# Reshaping a nanobody against mouse Bspry

A tyrosine sits on one of the strands of mouse B box and SPRY domain-containing protein (Bspry), between an arginine and an aspartate. It offers a binder both a ring to lean on and a hydroxyl for hydrogen bonding. Here we follow a nanobody modelled against the surface around it.

Target sequence: SPLLTQLWAASVLGSLSGVEEVLIDERTVSPLLHLSEDRRTLTFIAKKSKVCSDEPERFDHWPNALAATAFQTGLHAWIVNVKHSCAYKVGVASDQLPRKGSGNDCRLGHNAFSWVFSRYDQEFCFSHNGYHEPLPLLRCPAQLGMLLDLQAGELVFYEPASGTVLHIHRASFPQVLFPVFAVADQLISIVRGPLAT

Starting nanobody: EVQLVESGGGVVQPGGSLRLSCAASGFTFSSYAMYWYRQAAGIERELIASIYSGGSTNYVDSVKGRFTISRDNSENTMYLQMNSLRAEDTGLYYCASRDIYEGWTLDYSFDYWGQGTLVTVSS

In silico complex, binder last:
Amino acid sequence: SPLLTQLWAASVLGSLSGVEEVLIDERTVSPLLHLSEDRRTLTFIAKKSKVCSDEPERFDHWPNALAATAFQTGLHAWIVNVKHSCAYKVGVASDQLPRKGSGNDCRLGHNAFSWVFSRYDQEFCFSHNGYHEPLPLLRCPAQLGMLLDLQAGELVFYEPASGTVLHIHRASFPQVLFPVFAVADQLISIVRGPLAT
Amino acid sequence: EVQLVESGGGVVQPGGSLRLSCAASGFTFSSYAMYWYRQAAGIERELIASIYSGGSTNYVDSVKGRFTISRDNSENTMYLQMNSLRAEDTGLYYCASRDIYEGWTLDYSFDYWGQGTLVTVSS
Repeated sequence: SPLLTQLWAASVLGSLSGVEEVLIDERTVSPLLHLSEDRRTLTFIAKKSKVCSDEPERFDHWPNALAATAFQTGLHAWIVNVKHSCAYKVGVASDQLPRKGSGNDCRLGHNAFSWVFSRYDQEFCFSHNGYHEPLPLLRCPAQLGMLLDLQAGELVFYEPASGTVLHIHRASFPQVLFPVFAVADQLISIVRGPLAT
Repeated sequence: EVQLVESGGGVVQPGGSLRLSCAASGFTFSSYAMYWYRQAAGIERELIASIYSGGSTNYVDSVKGRFTISRDNSENTMYLQMNSLRAEDTGLYYCASRDIYEGWTLDYSFDYWGQGTLVTVSS
């Protein structure tokens, strides 16, 4: 039931000692983004970078990037610091997500290959396959946690400081999912897991 | 057509203040997010502040607490109040409007830029 899932998710998140170390795959990073040396921070830049290598995996229009680690089975969690951005998307994408072009097939949340929590200005949504579900948040979260349960087919967005579940999406996910990111104002940063101390 | 014209730059001593203006025409100003960028010599432009039609503002950490972005939709003008200026704030300041709209329908791909106004912080 949804209530039991919420209580279970809050319990699991509160007991997780191993929030995963997720790093950005620099080969995927849009030329509109600068990737930090530690591969955790994406910063939105004014013009497409001329120093970006020409990679088949690189997004060339939308300010997207993928993580290097794919998830195929099991339970996974990661956290993104979003306090510095008024325009971002975070979630998961299939390995089938196209990389090139200005179409919706590369635009996160506007296609069947991506599932994202997004912010623009004061508005928050969950988006998948062109369907946008407004999320009436009372305040802007500083951090967003993601919990992916591939066995149960659940993607949970939560606020780590409070343990509050912000959204749960249930689906039959494809076999291979990557954490996916977009930022169009300032920066977002992947939070180090507890094991990195 | 679309025009963004910056003004208010000049030479100022460290610790001083300047107020930059960006006059906009040729589009529905009140509906667009507006941005200030800064470019020091030999370096890529840096986004330093943003202001959205719904009231959100955002700043790069190096200017937070010292710079304030604002807008007057009745005058189609955006402002940047710069206080406690430092030598590293020297550069060419650009206003910009981008059609970056997450959620629904607008294309990311248009850029409108001003010509820039020079700020020099030196004693």

Structures and outcomes alike are computed rather than measured, with each effect inferred by comparing predicted interfaces. Numbering runs sequentially along each chain and follows no antibody scheme.

At the start, the nanobody's CDR2 loop rests Tyr52 against that tyrosine, target Tyr120, and hydrogen-bonds to target Asp121 and Asp185. CDR3 reaches target Leu32, Phe44 and His132, while the framework covers target Ala46. Each mutant is built on the running best and compared with it.

## 1. L106Y+D107E+S109D

Within CDR3, L106Y+D107E+S109D probably decreases predicted affinity. Binder Leu106 only grazes target Arg107, whereas the new tyrosine lies against target Tyr120. Neither new acid finds a firm partner, and the framework loses contact with target Ala46 and a hydrogen bond to Gln186, which may outweigh the gain. The starting design stays.

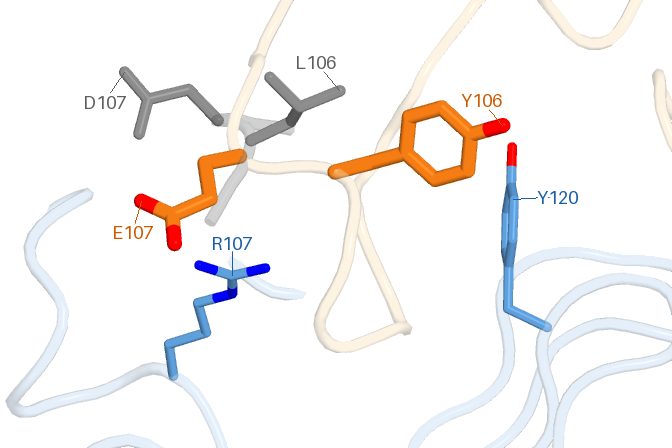
L106Y and D107E near target Arg107 and Tyr120, with the old binder overlaid on the new pose, old side chains gray, new ones orange and target residues blue. Here and below, any dashes link polar atoms that lie close in one sampled model; only those that persist from model to model count as bonds in the text.

## 2. D99I+Y101S+T105D

With D99I+Y101S+T105D, predicted binding improves. Binder Thr105 merely brushes target Arg107, but aspartate brings a negative charge and forms a salt bridge with it. Neither Ile99 nor Ser101 of the binder makes a steady contact. The bridge is the likeliest explanation, though it is not tested alone. All three CDR3 substitutions carry forward.

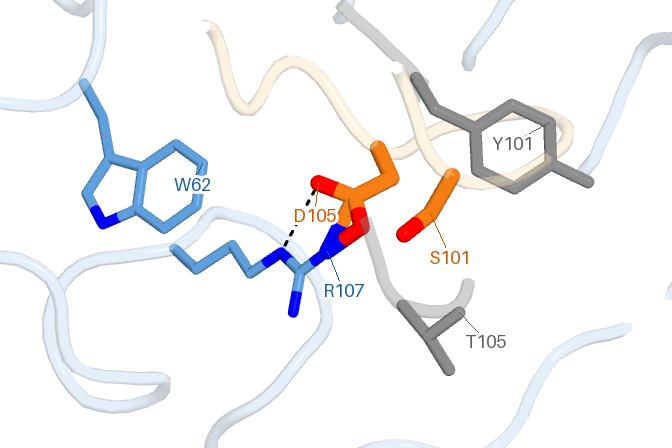
T105D and Y101S near target Trp62 and Arg107, with the old binder overlaid on the new pose.

## 3. I100K+L106F+D107E

Here we examine I100K+L106F+D107E. Modelled binding is essentially unaffected. Binder Leu106 now touches target Ala87 and Lys89, and phenylalanine extends that reach to Tyr88, Tyr120, Ala182 and Ala184. The longer acid at binder position 107 trades target Trp62 for a salt bridge with Arg107, while Lys100 gives up isoleucine's contact with target Tyr120. Gains and losses may cancel, and nothing is kept.

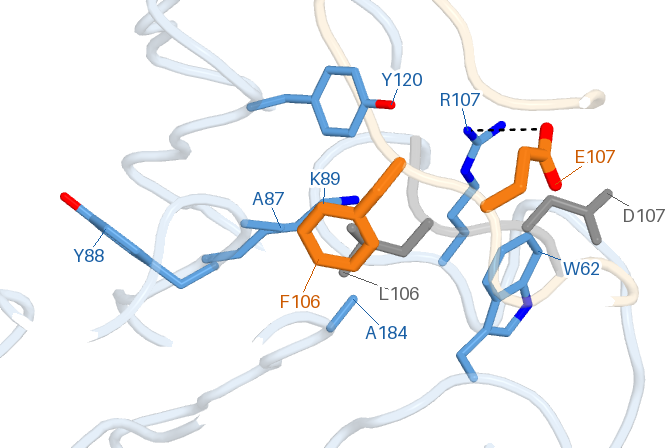
L106F and D107E among target residues including Trp62, Lys89, Arg107 and Tyr120.

## 4. L106F+D107E

The L106F+D107E pair does not appreciably alter predicted affinity. The ring again spreads over the target patch around Tyr88, and the glutamate again bridges to target Arg107. Since binder Ile100 is retained, its loss is unlikely to explain the previous tie. Mutant 2 remains the running best.

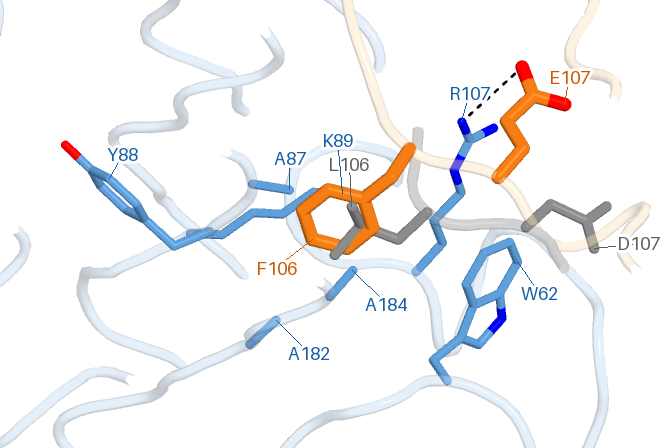
L106F and D107E with target Trp62, Tyr88, Arg107 and their neighbours.

## 5. S101Y+L106W+D107T

For S101Y+L106W+D107T, predicted binding worsens. Binder Trp106 covers more than leucine does, reaching target Pro63 and hydrogen-bonding to the backbone of Arg119. However, binder Tyr101 finds no steady partner, and Thr107 loosens aspartate's hold on target Trp62. Removing an acid near target Arg107 may cost something, but the contacts do not clearly explain the drop. The mutant is set aside.

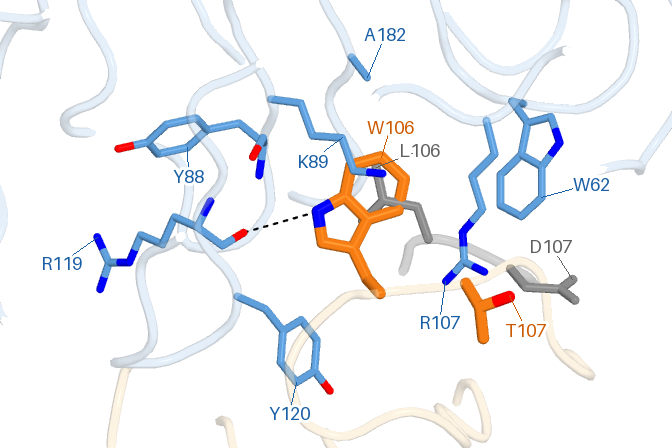
L106W and D107T with target residues including Trp62, Arg107 and Arg119.

## 6. I100K+L106F

Next comes I100K+L106F. Computed binding is slightly enhanced. Binder Phe106 adds contacts with target Tyr88, Tyr120 and Ala184, a surface suited to a broad nonpolar ring, while Lys100 lets go of target Tyr120. This differs from mutant 3 only in keeping binder Asp107, suggesting that glutamate carries a small cost in this setting despite its salt bridge. Both substitutions join the running best.

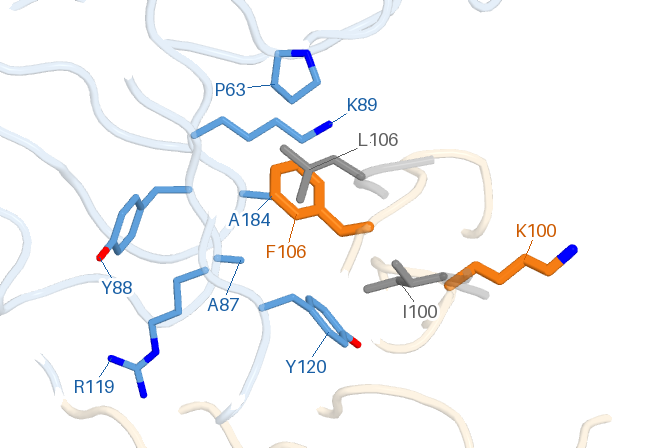
L106F and I100K with target residues including Tyr88, Lys89, Tyr120 and Ala184.

## 7. S53F+G54R+R98M+S101W+D105N

Across CDR2 and CDR3, S53F+G54R+R98M+S101W+D105N sharply decreases predicted affinity. The new aromatic rings meet target Tyr120, and binder Arg54 pairs with target Glu123. But neutral Asn105 makes only hydrogen bonds where aspartate bridges to target Lys89 and Arg107, and Met98 cannot reproduce arginine's bonds to the target backbone at Ile45 and Ala46. Those losses are plausible causes, though five simultaneous substitutions prevent a firm assignment. None is kept.

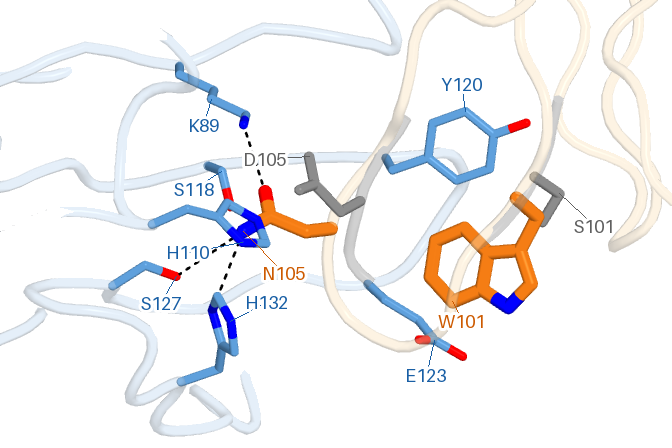
D105N and S101W with target residues including Lys89, His110, Tyr120 and Glu123.

## 8. G54S+T57F+N58Y+R98V

With G54S+T57F+N58Y+R98V, modelled binding worsens greatly, and the nanobody shifts on the target. Binder Asn58 hydrogen-bonds to target His84 and Asp185, whereas the bulkier tyrosine lies against Phe44, Ala46, Asp185 and Gln186. Binder Val98 loses all of arginine's contacts. In CDR2, Ser54 still bonds to target Asp121, and Phe57 hardly reaches the target. Disruption of the polar network is a reasonable reading, and mutant 6 stays.

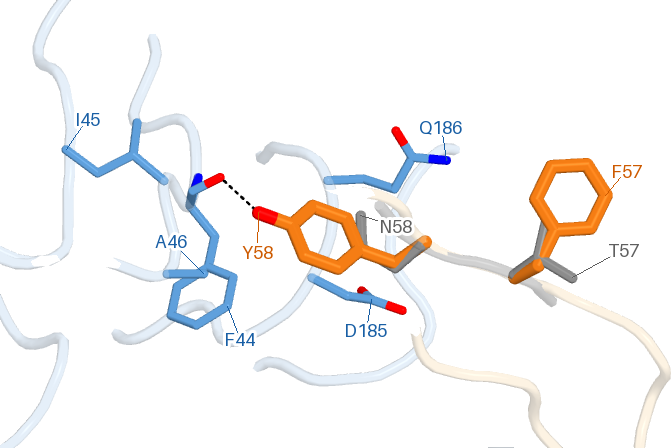
N58Y and T57F near target Phe44, Ala46, Asp185 and Gln186, with the old binder overlaid on the new pose.

## 9. Y35H+E102S+D107E+S109D+Y112S

Here Y35H+E102S+D107E+S109D+Y112S is examined. Predicted binding is enhanced, though the contacts do not show why. In CDR1, His35 drops tyrosine's bond to the backbone of target Ala184. In CDR3, Ser102 replaces a salt bridge to target Arg107 with a hydrogen bond, Glu107 stays on target Trp62, and positions 109 and 112 remain without steady partners. Elsewhere, binder Asn58 gains a bond to target Gln186. All five carry forward.

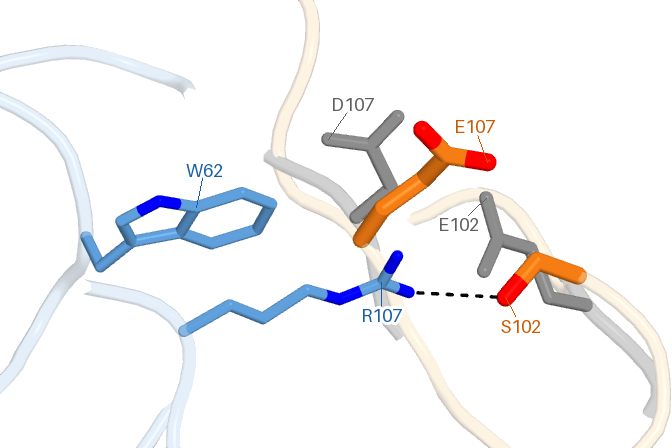
D107E and E102S beside target Trp62 and Arg107.

## 10. K100T+F106W+E107T

Within CDR3, K100T+F106W+E107T leaves expected affinity about the same. Unlike phenylalanine, binder Trp106 has a ring NH, and it bonds to the backbone of target Arg119 while also reaching Pro63 and Ala182. The threonines keep much the same contacts as their predecessors. Hydrogen bonds lost elsewhere, to target Arg107, Gln122 and Gln186, may offset the gain. Mutant 9 stays.

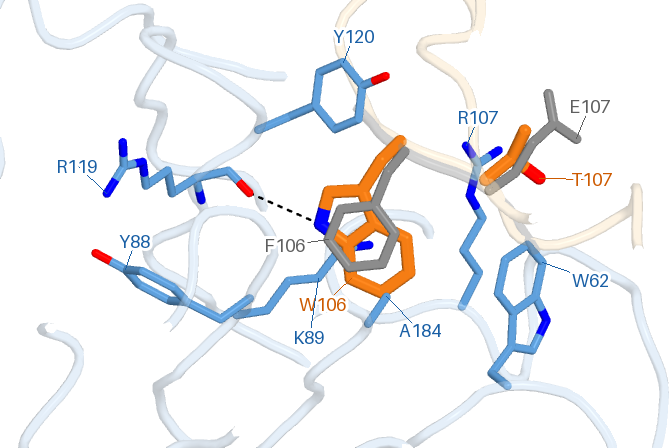
F106W and E107T with target residues including Trp62, Tyr88 and Arg119.

## 11. Y32N+H35Y

For the CDR1 pair Y32N+H35Y, predicted binding worsens. Binder Asn32 loses a glancing contact with target Tyr120, and the restored Tyr35, like histidine, finds no steady partner. The harm may be indirect, since binder Arg98 loses its grip on target Phe44 and Ile45. The running best is unchanged.

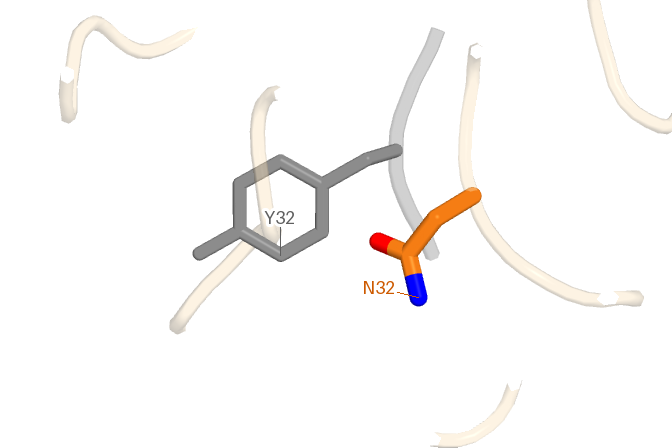
Y32N, with no target residue close enough to be drawn.

## 12. S101Y+F106W+E107T

Now consider S101Y+F106W+E107T. Computed binding is largely unaffected. Binder Tyr101 keeps serine's contact with target Tyr120 and is long enough to hydrogen-bond to Glu123. Binder Trp106 again bonds to target Arg119, and Thr107 stays against target Trp62. Meanwhile, binder Trp104 trades target His110 and Cys125 for Pro134. The added contacts bring no clear benefit, and mutant 9 stays.

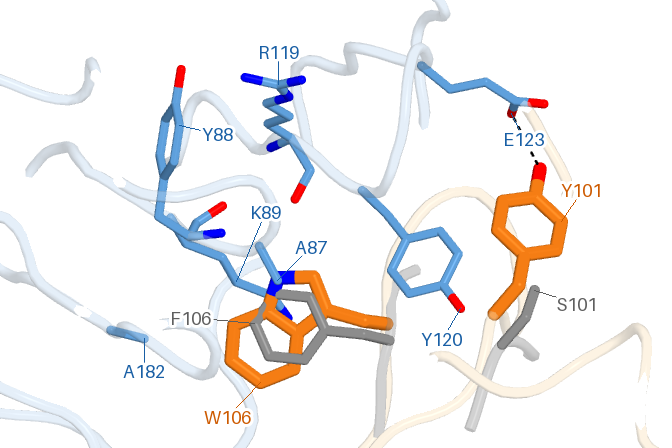
F106W and S101Y with target residues including Arg119, Tyr120 and Glu123.

## 13. H35Y+S101Y+F106W

The H35Y+S101Y+F106W combination increases predicted affinity. Binder Tyr101 and Trp106 add the same bonds to target Glu123 and Arg119, and this time Tyr35 reaches the backbone of target Ala184, which histidine does not. Relative to mutant 12, the binder differs only in having Tyr35 and Glu107, so one or both appear to matter here. This becomes the running best.

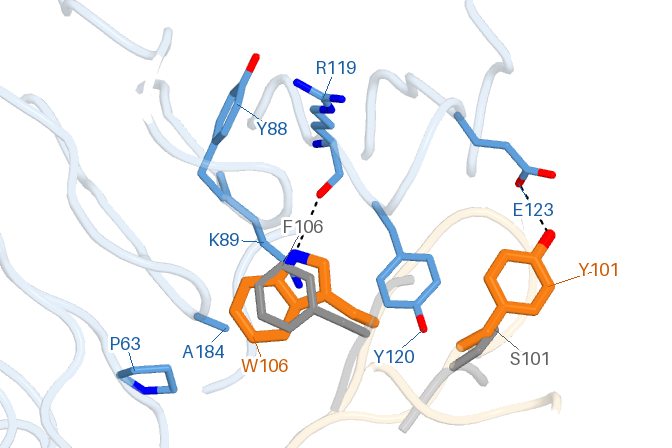
F106W and S101Y with target residues including Pro63, Arg119, Glu123 and Ala184.

## 14. Y108W

With Y108W alone, predicted binding holds. Both rings touch target Leu32 and His61, and the backbone bond to His61 survives. Tryptophan exchanges target Trp62 for Lys48, apparently an even trade, so the binder keeps Tyr108.

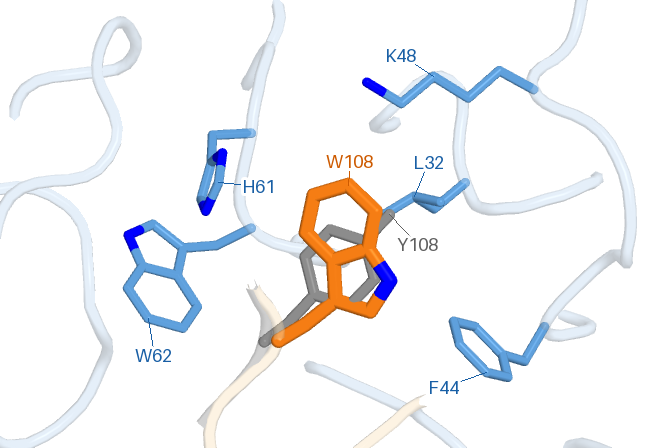
Y108W among target Leu32, Phe44, Lys48, His61 and Trp62.

## 15. Y101V

Here we examine Y101V. Modelled binding is greatly diminished. Valine still touches target Tyr120, but it is short, lacks a hydroxyl and loses target Glu123. Binder Ala33 and Tyr35 also lose their hydrogen bonds to the target. Because serine serves at this position in earlier designs, the missing Glu123 bond may be only part of the cost: branched valine may also unsettle the loop. Tyr101 stays.

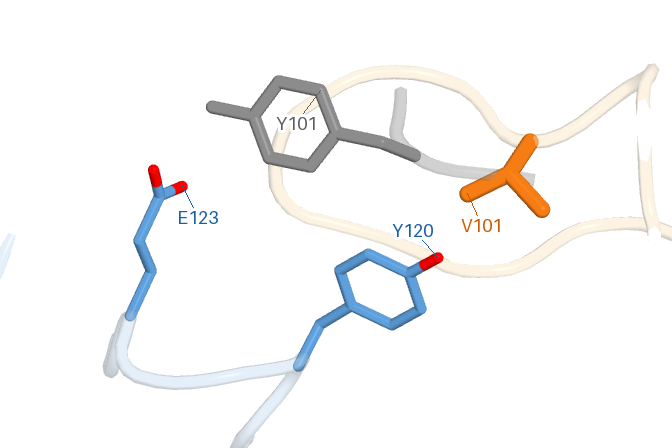
Y101V beside target Tyr120 and Glu123.

## What this target wants

The best design overall is mutant 13: EVQLVESGGGVVQPGGSLRLSCAASGFTFSSYAMYWYRQAAGIERELIASIYSGGSTNYVDSVKGRFTISRDNSENTMYLQMNSLRAEDTGLYYCASRIKYSGWDWEYDFDSWGQGTLVTVSS

It differs from the start by D99I+I100K+E102S+T105D+L106W+D107E+S109D+Y112S. Its predicted binding is far better than the starting design's, and its interface is modelled with confidence.

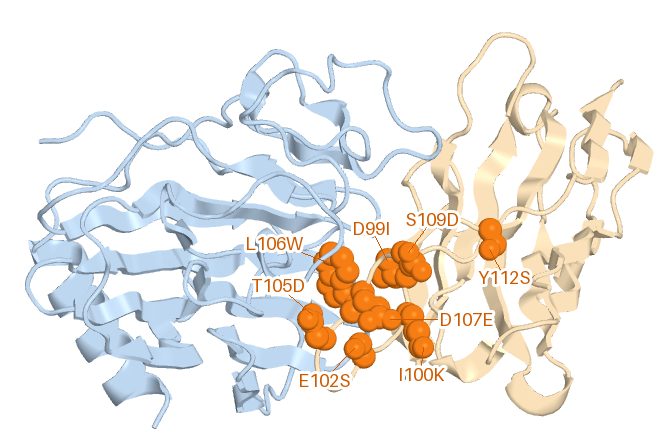
The whole final complex, with the target pale blue, the binder pale orange and side chains that differ from the start as orange spheres.

In CDR3, the predictions favor tyrosine at 101 to span target Tyr120 and Glu123, aspartate at 105 to pair with target Lys89 and Arg107, and a large aromatic at 106 for the target patch around Tyr88. The last two preferences rest on combined substitutions, and a bigger ring at 106 does not guarantee a gain. The best designs keep an acid at binder position 107, while 108 accepts tyrosine or tryptophan.

They also favor preserving the binder's polar anchors: Arg98 on the target backbone at Ile45, Tyr35 on that of Ala184, and the CDR2 network of Ser50, Tyr52, Gly54, Ser56 and Asn58 around target Asp121 and Asp185. They argue against valine at 101, and against combinations that remove Arg98 while loading CDR2 with bulky side chains.